The target is ribonuclease P protein component 4 from Archaeoglobales.

Target sequence: MLKRDKKLEKKIARERIVLLMERAFKTDDSDLSRRYVELAMKISSKYRVRIPKEYRNTFCRKCYTPFKSENVKIRLLRGVKTIECLVCGYKKRIPYKLRDIS

Starting binder: SNLSERGQELLDMITDGIADLKSGKLSGDMALEKQPEMYDDIYELELDGDEDDKAMVPEFKELLNEYMDAAEKAYIKENQ

The predicted pose of the binder on its target:
């Protein structure tokens, strides 16, 4: 059995994730876009690599829908940002501070 | 330029897959299911292939991107 290079393995996994997320946001087909996000999440879990920072909170963690203006609602109230998926109703709440948005 | 037998088999599999997607022999759904195997094959060559195989990894990634483009087009056509 050959020795595996975990650094290279994670690098390749990150490359796959970026490419799949790019396709997810490019396609107009909603089923295909969710399938790409699902594949990216499976790679993230299998190789224990985080979704790149630029894609965090850009899709629903429950139904894998990539967010666009028509399918997401964002509210700011009392230091909490609420991201609501309008496709499945899932809400994610993120604390925020004014200095985090400057 | 002298791919190993593993490298040549991967090249043939991706290029045949692209052709089969364009001709309709391979559906977009089936192609998306096969894609993890092709990605894993590229990874294995990058990890423990010979120097000719490793030098071809960028080309294999580009071909896999073409495969994904063809699979996407086939998927959309099939579900219209």
């Amino acid at each position: 059995m050959l020795k595996r290079d975990k650094k290279l393995e994670k690098k390749i996994a990150r490359e796959r994730i970026v490419l799949l997320m790019e396709r997810a946001f490019k396609t107009d087909d909603s089923d295909l876009s969710r399938r790409y996000v699902e594949l990216a999440m499976k790679i993230s879990s299998k190789y224990r690599v985080r979704i790149p920072k630029e894609y965090r909170n850009t899709f629903c963690r429950k139904c894998y829908t990539p967010f666009k203006s028509e399918n997401v609602k964002i509210r700011l109230l009392r230091g909490v940002k609420t991201i609501e998926c309008l496709v499945c109703g899932y809400k994610k709440r993120i604390p925020y501070k004014l200095r985090d948005i400057s | 330029s002298n791919l190993s037998e593993r490298g040549q088999e991967l090249l043939d599999m991706i290029t045949d897959g692209i052709a089969d997607l364009k001709s309709g022999k391979l559906s977009g759904d089936m192609a998306l299911e096969k894609q993890p195997e092709m990605y894993d094959d590229i990874y294995e060559l990058e990890l423990d292939g010979d120097e000719d195989d490793k030098a071809m990894v960028p080309e294999f990634k580009e071909l896999l991107n073409e495969y994904m483009d063809a699979a996407e087009k086939a998927y959309i056509k099939e579900n219209q």

All structures and outcomes here were computed rather than measured, so every statement about binding is a prediction drawn from a modelled interface.

## Candidate 1: Y39E, E44Y, E72I

Together, these mutations weakened predicted binding. In the starting binder, Y39 lay against target R16 and E44 formed a salt bridge with target R4. E72, on helix 3, paired with target R23, touched L32 and hydrogen-bonded to Y36. Isoleucine can offer neither charge nor a side-chain hydrogen bond, but the candidate had no reliable placement on the target, and no single mutation can be blamed.

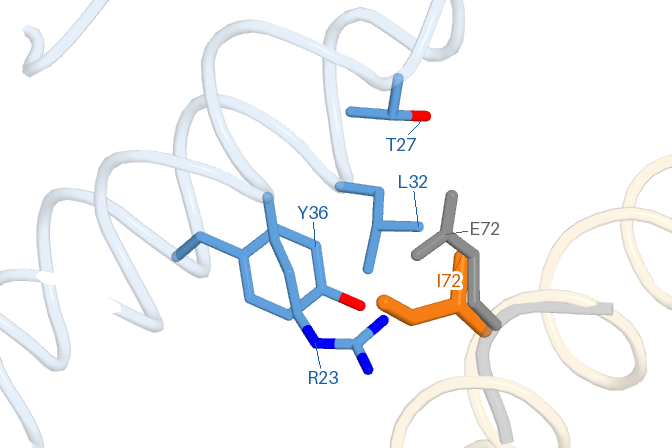
E72I overlaid on the earlier pose near target R23, T27, L32 and Y36, with the old side chain gray, the new one orange and target residues blue. These views use one predicted model apiece and draw its polar contacts as dashes; a bond that most other predictions lack is treated as absent in the text.

## Candidate 2: Q35E, E44Y, E72N

The modelled interface deteriorated with this set too. Binder Q35 had no steady contact to lose, whereas the mutations at 44 and 72 removed the acids facing target R4 and R23. Asparagine can hydrogen-bond but cannot form a salt bridge. Lost charge pairing is a possible cause, though the pose was too uncertain to confirm it.

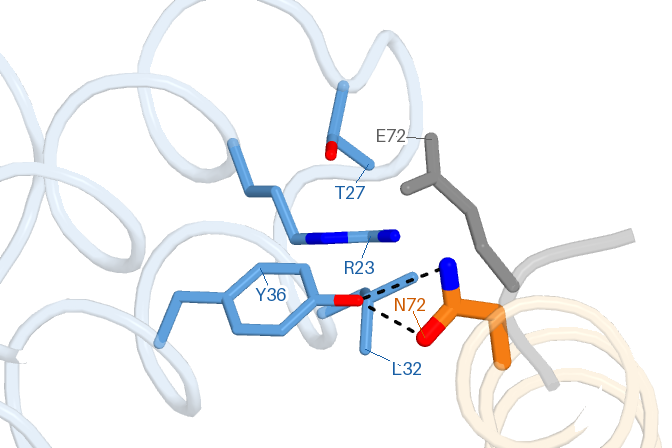
E72N beside target R23, T27, L32 and Y36.

## Candidate 3: D69E, I76L

This pair on helix 3 was predicted to be harmful. Binder D69 had formed a salt bridge with target R23, and I76 had rested against D29 in a target loop. Both mutations preserve chemistry while changing length or branching, which hints that shape matters at one or both sites. No dependable pose emerged to show which.

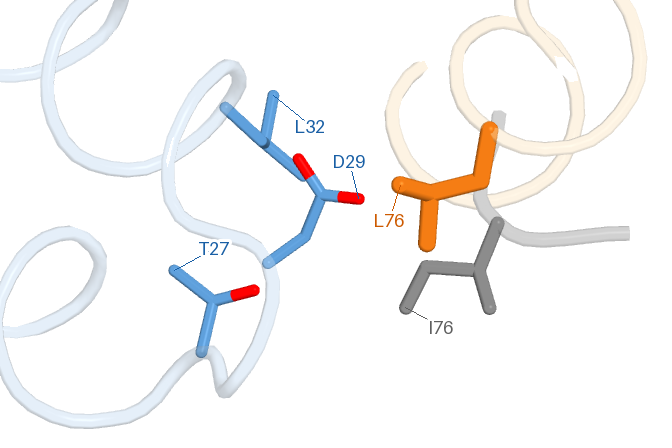
I76L near target T27, D29 and L32.

## Candidate 4: E46A

E46A was predicted to be harmless, with no real gain either. The glutamate on helix 2 had only grazed target I12, and alanine made no steady contact, so the position appeared to contribute little. The starting binder remained the working design.

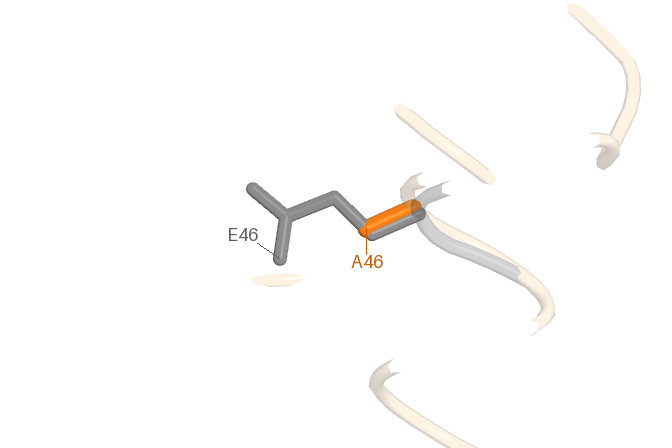
E46A with the old binder overlaid on the new pose, and no target residue close enough to draw.

## Candidate 5: Y75L

Predicted binding was weaker with Y75L. The tyrosine on helix 3 had leaned on target L32, and the leucine version could not be placed with confidence. Since leucine is also hydrophobic, the site seemed to need something more, perhaps the reach or flat face of the ring.

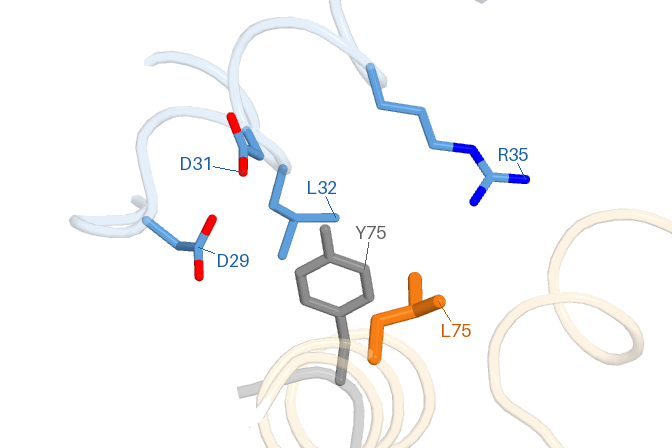
Y75L near target D29, D31, L32 and R35.

## Candidate 6: L32Y

L32Y made the modelled interface deteriorate. The binder's L32, on helix 2, had only brushed the target's L32, R35 and Y36. A bulky, hydroxyl-bearing ring may fit poorly there, but without a trustworthy pose that remains a guess.

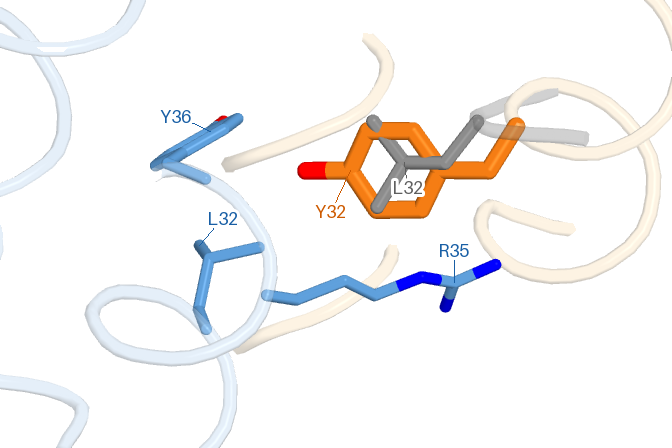
Binder L32Y overlaid on the earlier pose, near target L32, R35 and Y36.

## Candidate 7: D40S

With D40S, the modelled interface improved. The aspartate on helix 2 had made glancing contact with target R16, K46 and Y47, while the serine lightly touched I12 and R16. Such faint contacts do not explain the gain, although a small, neutral side chain may sit more easily beside hydrophobic I12. D40S was carried into the working design.

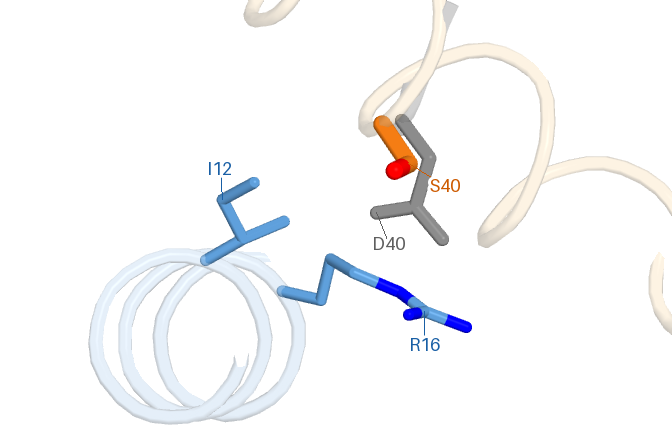
D40S near target I12 and R16, with the old binder overlaid on the new pose.

## Candidate 8: L47Y

L47Y left predicted binding essentially unchanged. Leucine and tyrosine both nestled against target L8, but the neighbouring binder Y43 lost its own contact with L8. The larger ring seemed to redistribute the packing without adding to it, and the working design kept leucine.

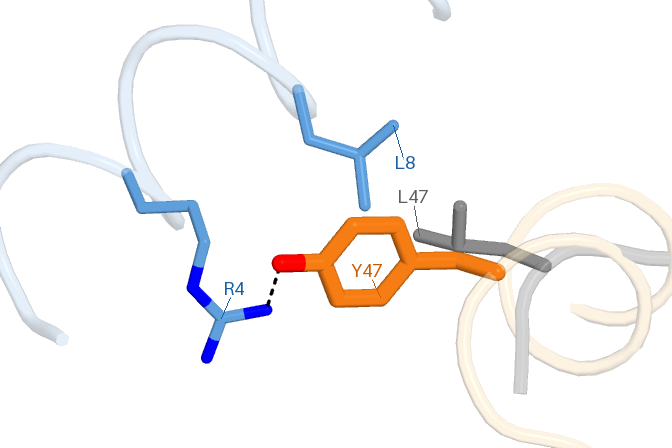
L47Y beside target R4 and L8.

## Candidate 9: E37D, E44Y

Predicted binding grew stronger with these two mutations on helix 2. Binder E37 had lacked a steady partner, but the shorter D37 formed a salt bridge with target R16, and binder S40 gained a hydrogen bond to the same arginine. Position 44 traded its salt bridge with target R4 for tyrosine packing against L8 and I12.

Either change could have helped, and both entered the working design. E44Y had also appeared in the first two candidates, a reminder that a losing combination does not condemn each of its parts.

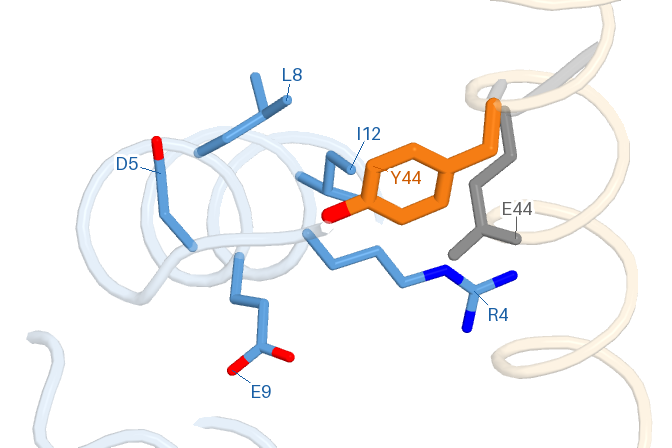
E44Y among target R4, D5, L8, E9 and I12.

## Candidate 10: Y75A

The modelled interface deteriorated sharply with Y75A. In the working design, the tyrosine now spread across target D31, L32 and R35, whereas alanine kept only a faint touch on L32. A methyl group covers far less surface than an aromatic ring, which probably accounts for the loss.

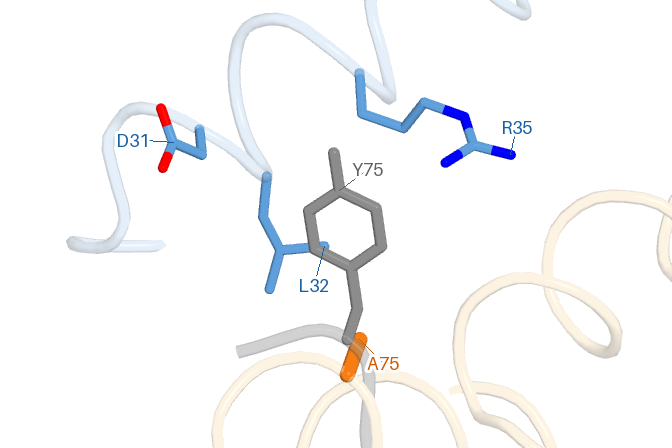
Y75A facing target D31, L32 and R35.

## Candidate 11: M56F, E72D

This combination was predicted to be harmful. Neither methionine nor phenylalanine at binder position 56 made steady contact with the target. D72 kept what E72 had: the salt bridge to target R23, packing with L32 and Y36, and the hydrogen bond to Y36. Elsewhere, binder R6 came close to target R4. Repulsion between those arginines may have contributed, but the contacts at the mutated sites do not explain the result.

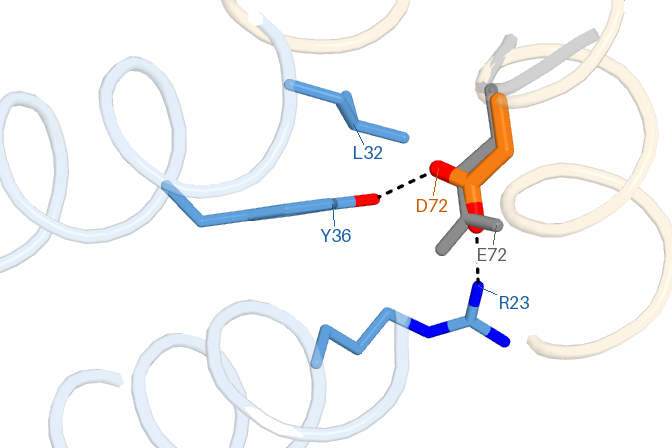
E72D with target R23, L32 and Y36.

## Candidate 12: M13E, Y43R, E72D

These three mutations were predicted to be helpful as a group. Position 13, on helix 1, had no steady target contact before or after, and D72 again preserved the glutamate's interactions. The visible change was on helix 2, where Y43 had lain against target L8 and I12 and hydrogen-bonded to K11. R43 stayed against I12 and formed a salt bridge with target E15, though it also put a positive charge near K11.

Arginine's long stem and charged tip plausibly suit a hydrophobic patch bordered by an acid, but Y43R was never tested alone. All three mutations joined the working design.

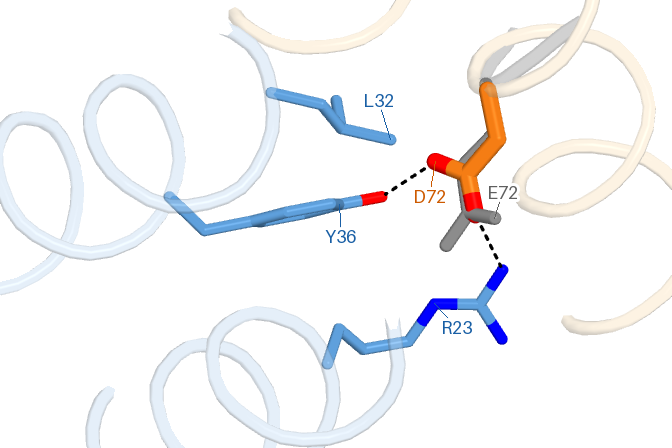
E72D alongside target R23, L32 and Y36.

## Candidate 13: L32F, L47Q, D72S

Predicted binding was much weaker with this trio, and no convincing pose was found. Binder L32 had been seated against target Y36, L47 against target L8, and D72 among target R23, L32 and Y36. The mutations added bulk at the first site, polarity at the second, and removed the charge at the third. Their effects cannot be separated, though the result echoed earlier losses with a ring at 32 or a neutral residue at 72.

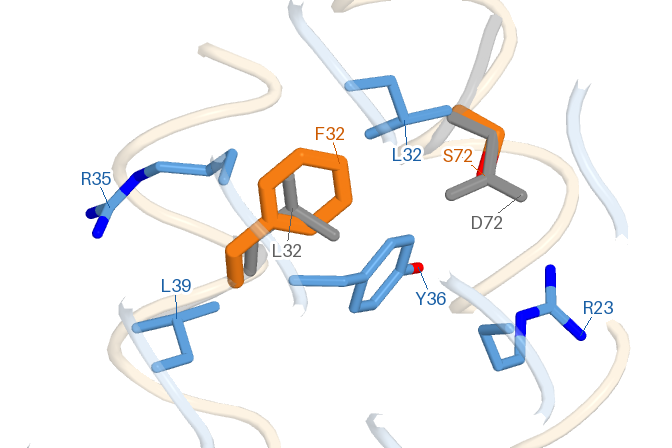
Binder D72S and L32F overlaid on the earlier pose, near target R23, L32, R35, Y36 and L39.

## Candidate 14: D37A, D69E

Here the modelled interface deteriorated severely. Binder D37 had paired with target R16 and D69 with target R23, and neither salt bridge survived. A37 merely skimmed target R4, E9 and Y47, suggesting that the binder had shifted, while E69 found no steady partner despite keeping its charge. Either mutation could be responsible.

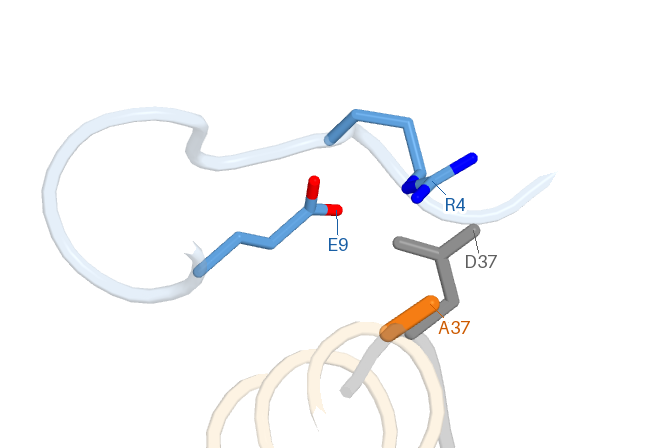
D37A near target R4 and E9, with the old binder overlaid on the new pose.

## Candidate 15: Y75L

Tried again in the current working design, Y75L was predicted to be very harmful. Leucine held on to target L32 but lost the tyrosine's contacts with D31 and R35. Binder E33 also stopped packing against target R35, and a new contact between binder P36 and target L39 evidently did not compensate. As with alanine, a smaller side chain seemed unable to cover this patch.

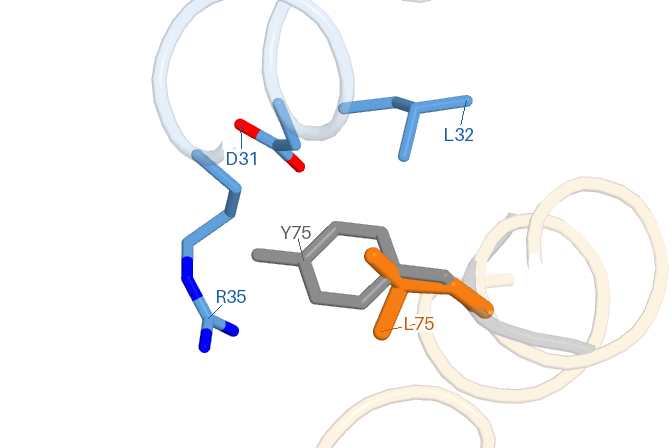
Y75L facing target D31, L32 and R35.

## Candidate 16: Y44E

Restoring the original glutamate made little difference to predicted binding. Y44 had covered target L8 and I12, while E44 made no steady contact at all. The ring's packing therefore looked dispensable in this background, which hints that E37D mattered more in candidate 9. The working design retained Y44.

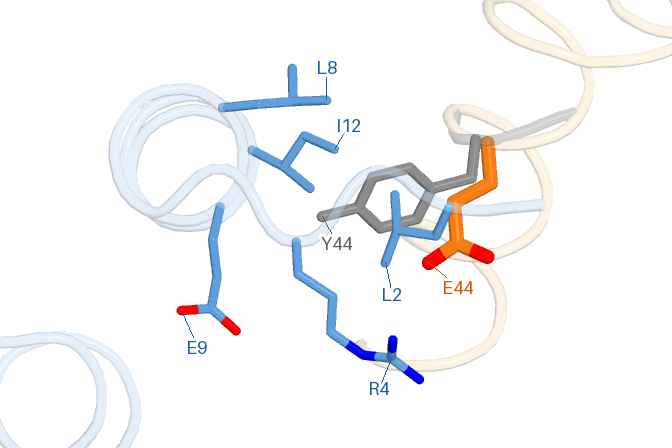
Y44E near target L2, R4, L8, E9 and I12.

## Candidate 17: E33K, Y44W

The modelled interface held roughly steady with this pair. Binder E33 had lain along target R35 and formed salt bridges with R35 and K42, whereas K33 placed a like charge near R35. W44 kept the tyrosine's contacts with target L8 and I12 and also reached R4. Meanwhile, binder D48 gained a salt bridge to R4, and binder L47 lost touch with L8. Gains and losses may have cancelled, and neither mutation was kept.

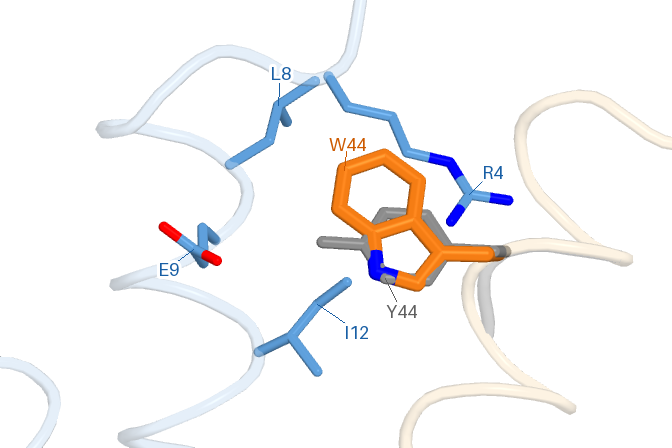
Y44W near target R4, L8, E9 and I12.

## The final design

Candidate 12 was the best overall, carrying M13E, E37D, D40S, Y43R, E44Y and E72D. Its interface was confidently modelled, and its predicted binding was far stronger than that of the starting binder.

Final binder: SNLSERGQELLDEITDGIADLKSGKLSGDMALEKQPDMYSDIRYLELDGDEDDKAMVPEFKELLNEYMDAADKAYIKENQ

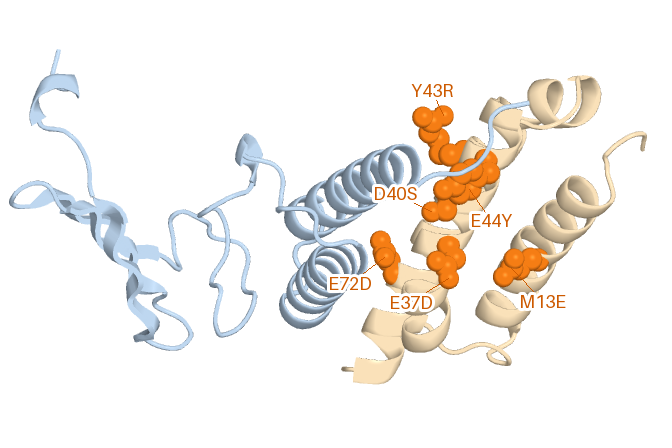
The final complex, with the target pale blue, the binder pale orange and the side chains that differ from the start shown as orange spheres.

## What this target wants

On binder helix 3, the predictions favor tyrosine at 75, spanning target D31, L32 and R35. This was the clearest preference, since leucine and alanine each weakened predicted binding on their own. They also favor acids facing target R23: aspartate at 69, and aspartate or glutamate at 72, which hydrogen-bonds to target Y36 as well. Glutamate at 69 and neutral residues at 72 appeared only in losing combinations, so they are best avoided, though neither was isolated. Binder M68 adds packing against target R23 and Y36, and I76 against target D29 and L32.

On helix 2, the predictions favor surrounding target R16 with aspartate at 37 and a small, neutral serine at 40, supported by the backbone of P36 and the ring of Y39. Arginine at 43 fits between target I12 and E15, although its benefit was seen only alongside other mutations. Binder D29 and E33 supply acids for target R35, with E33 also reaching K42. At binder position 32, the predictions favor keeping leucine and avoiding aromatic rings.

The edge near target L8 is more forgiving. Position 47 accepted leucine or tyrosine, and position 44 accepted tyrosine, glutamate or, alongside E33K, tryptophan. Extra bulk there brought no clear predicted gain, so the predictions favor protecting Y75 and the polar partners of target R16 and R23 first.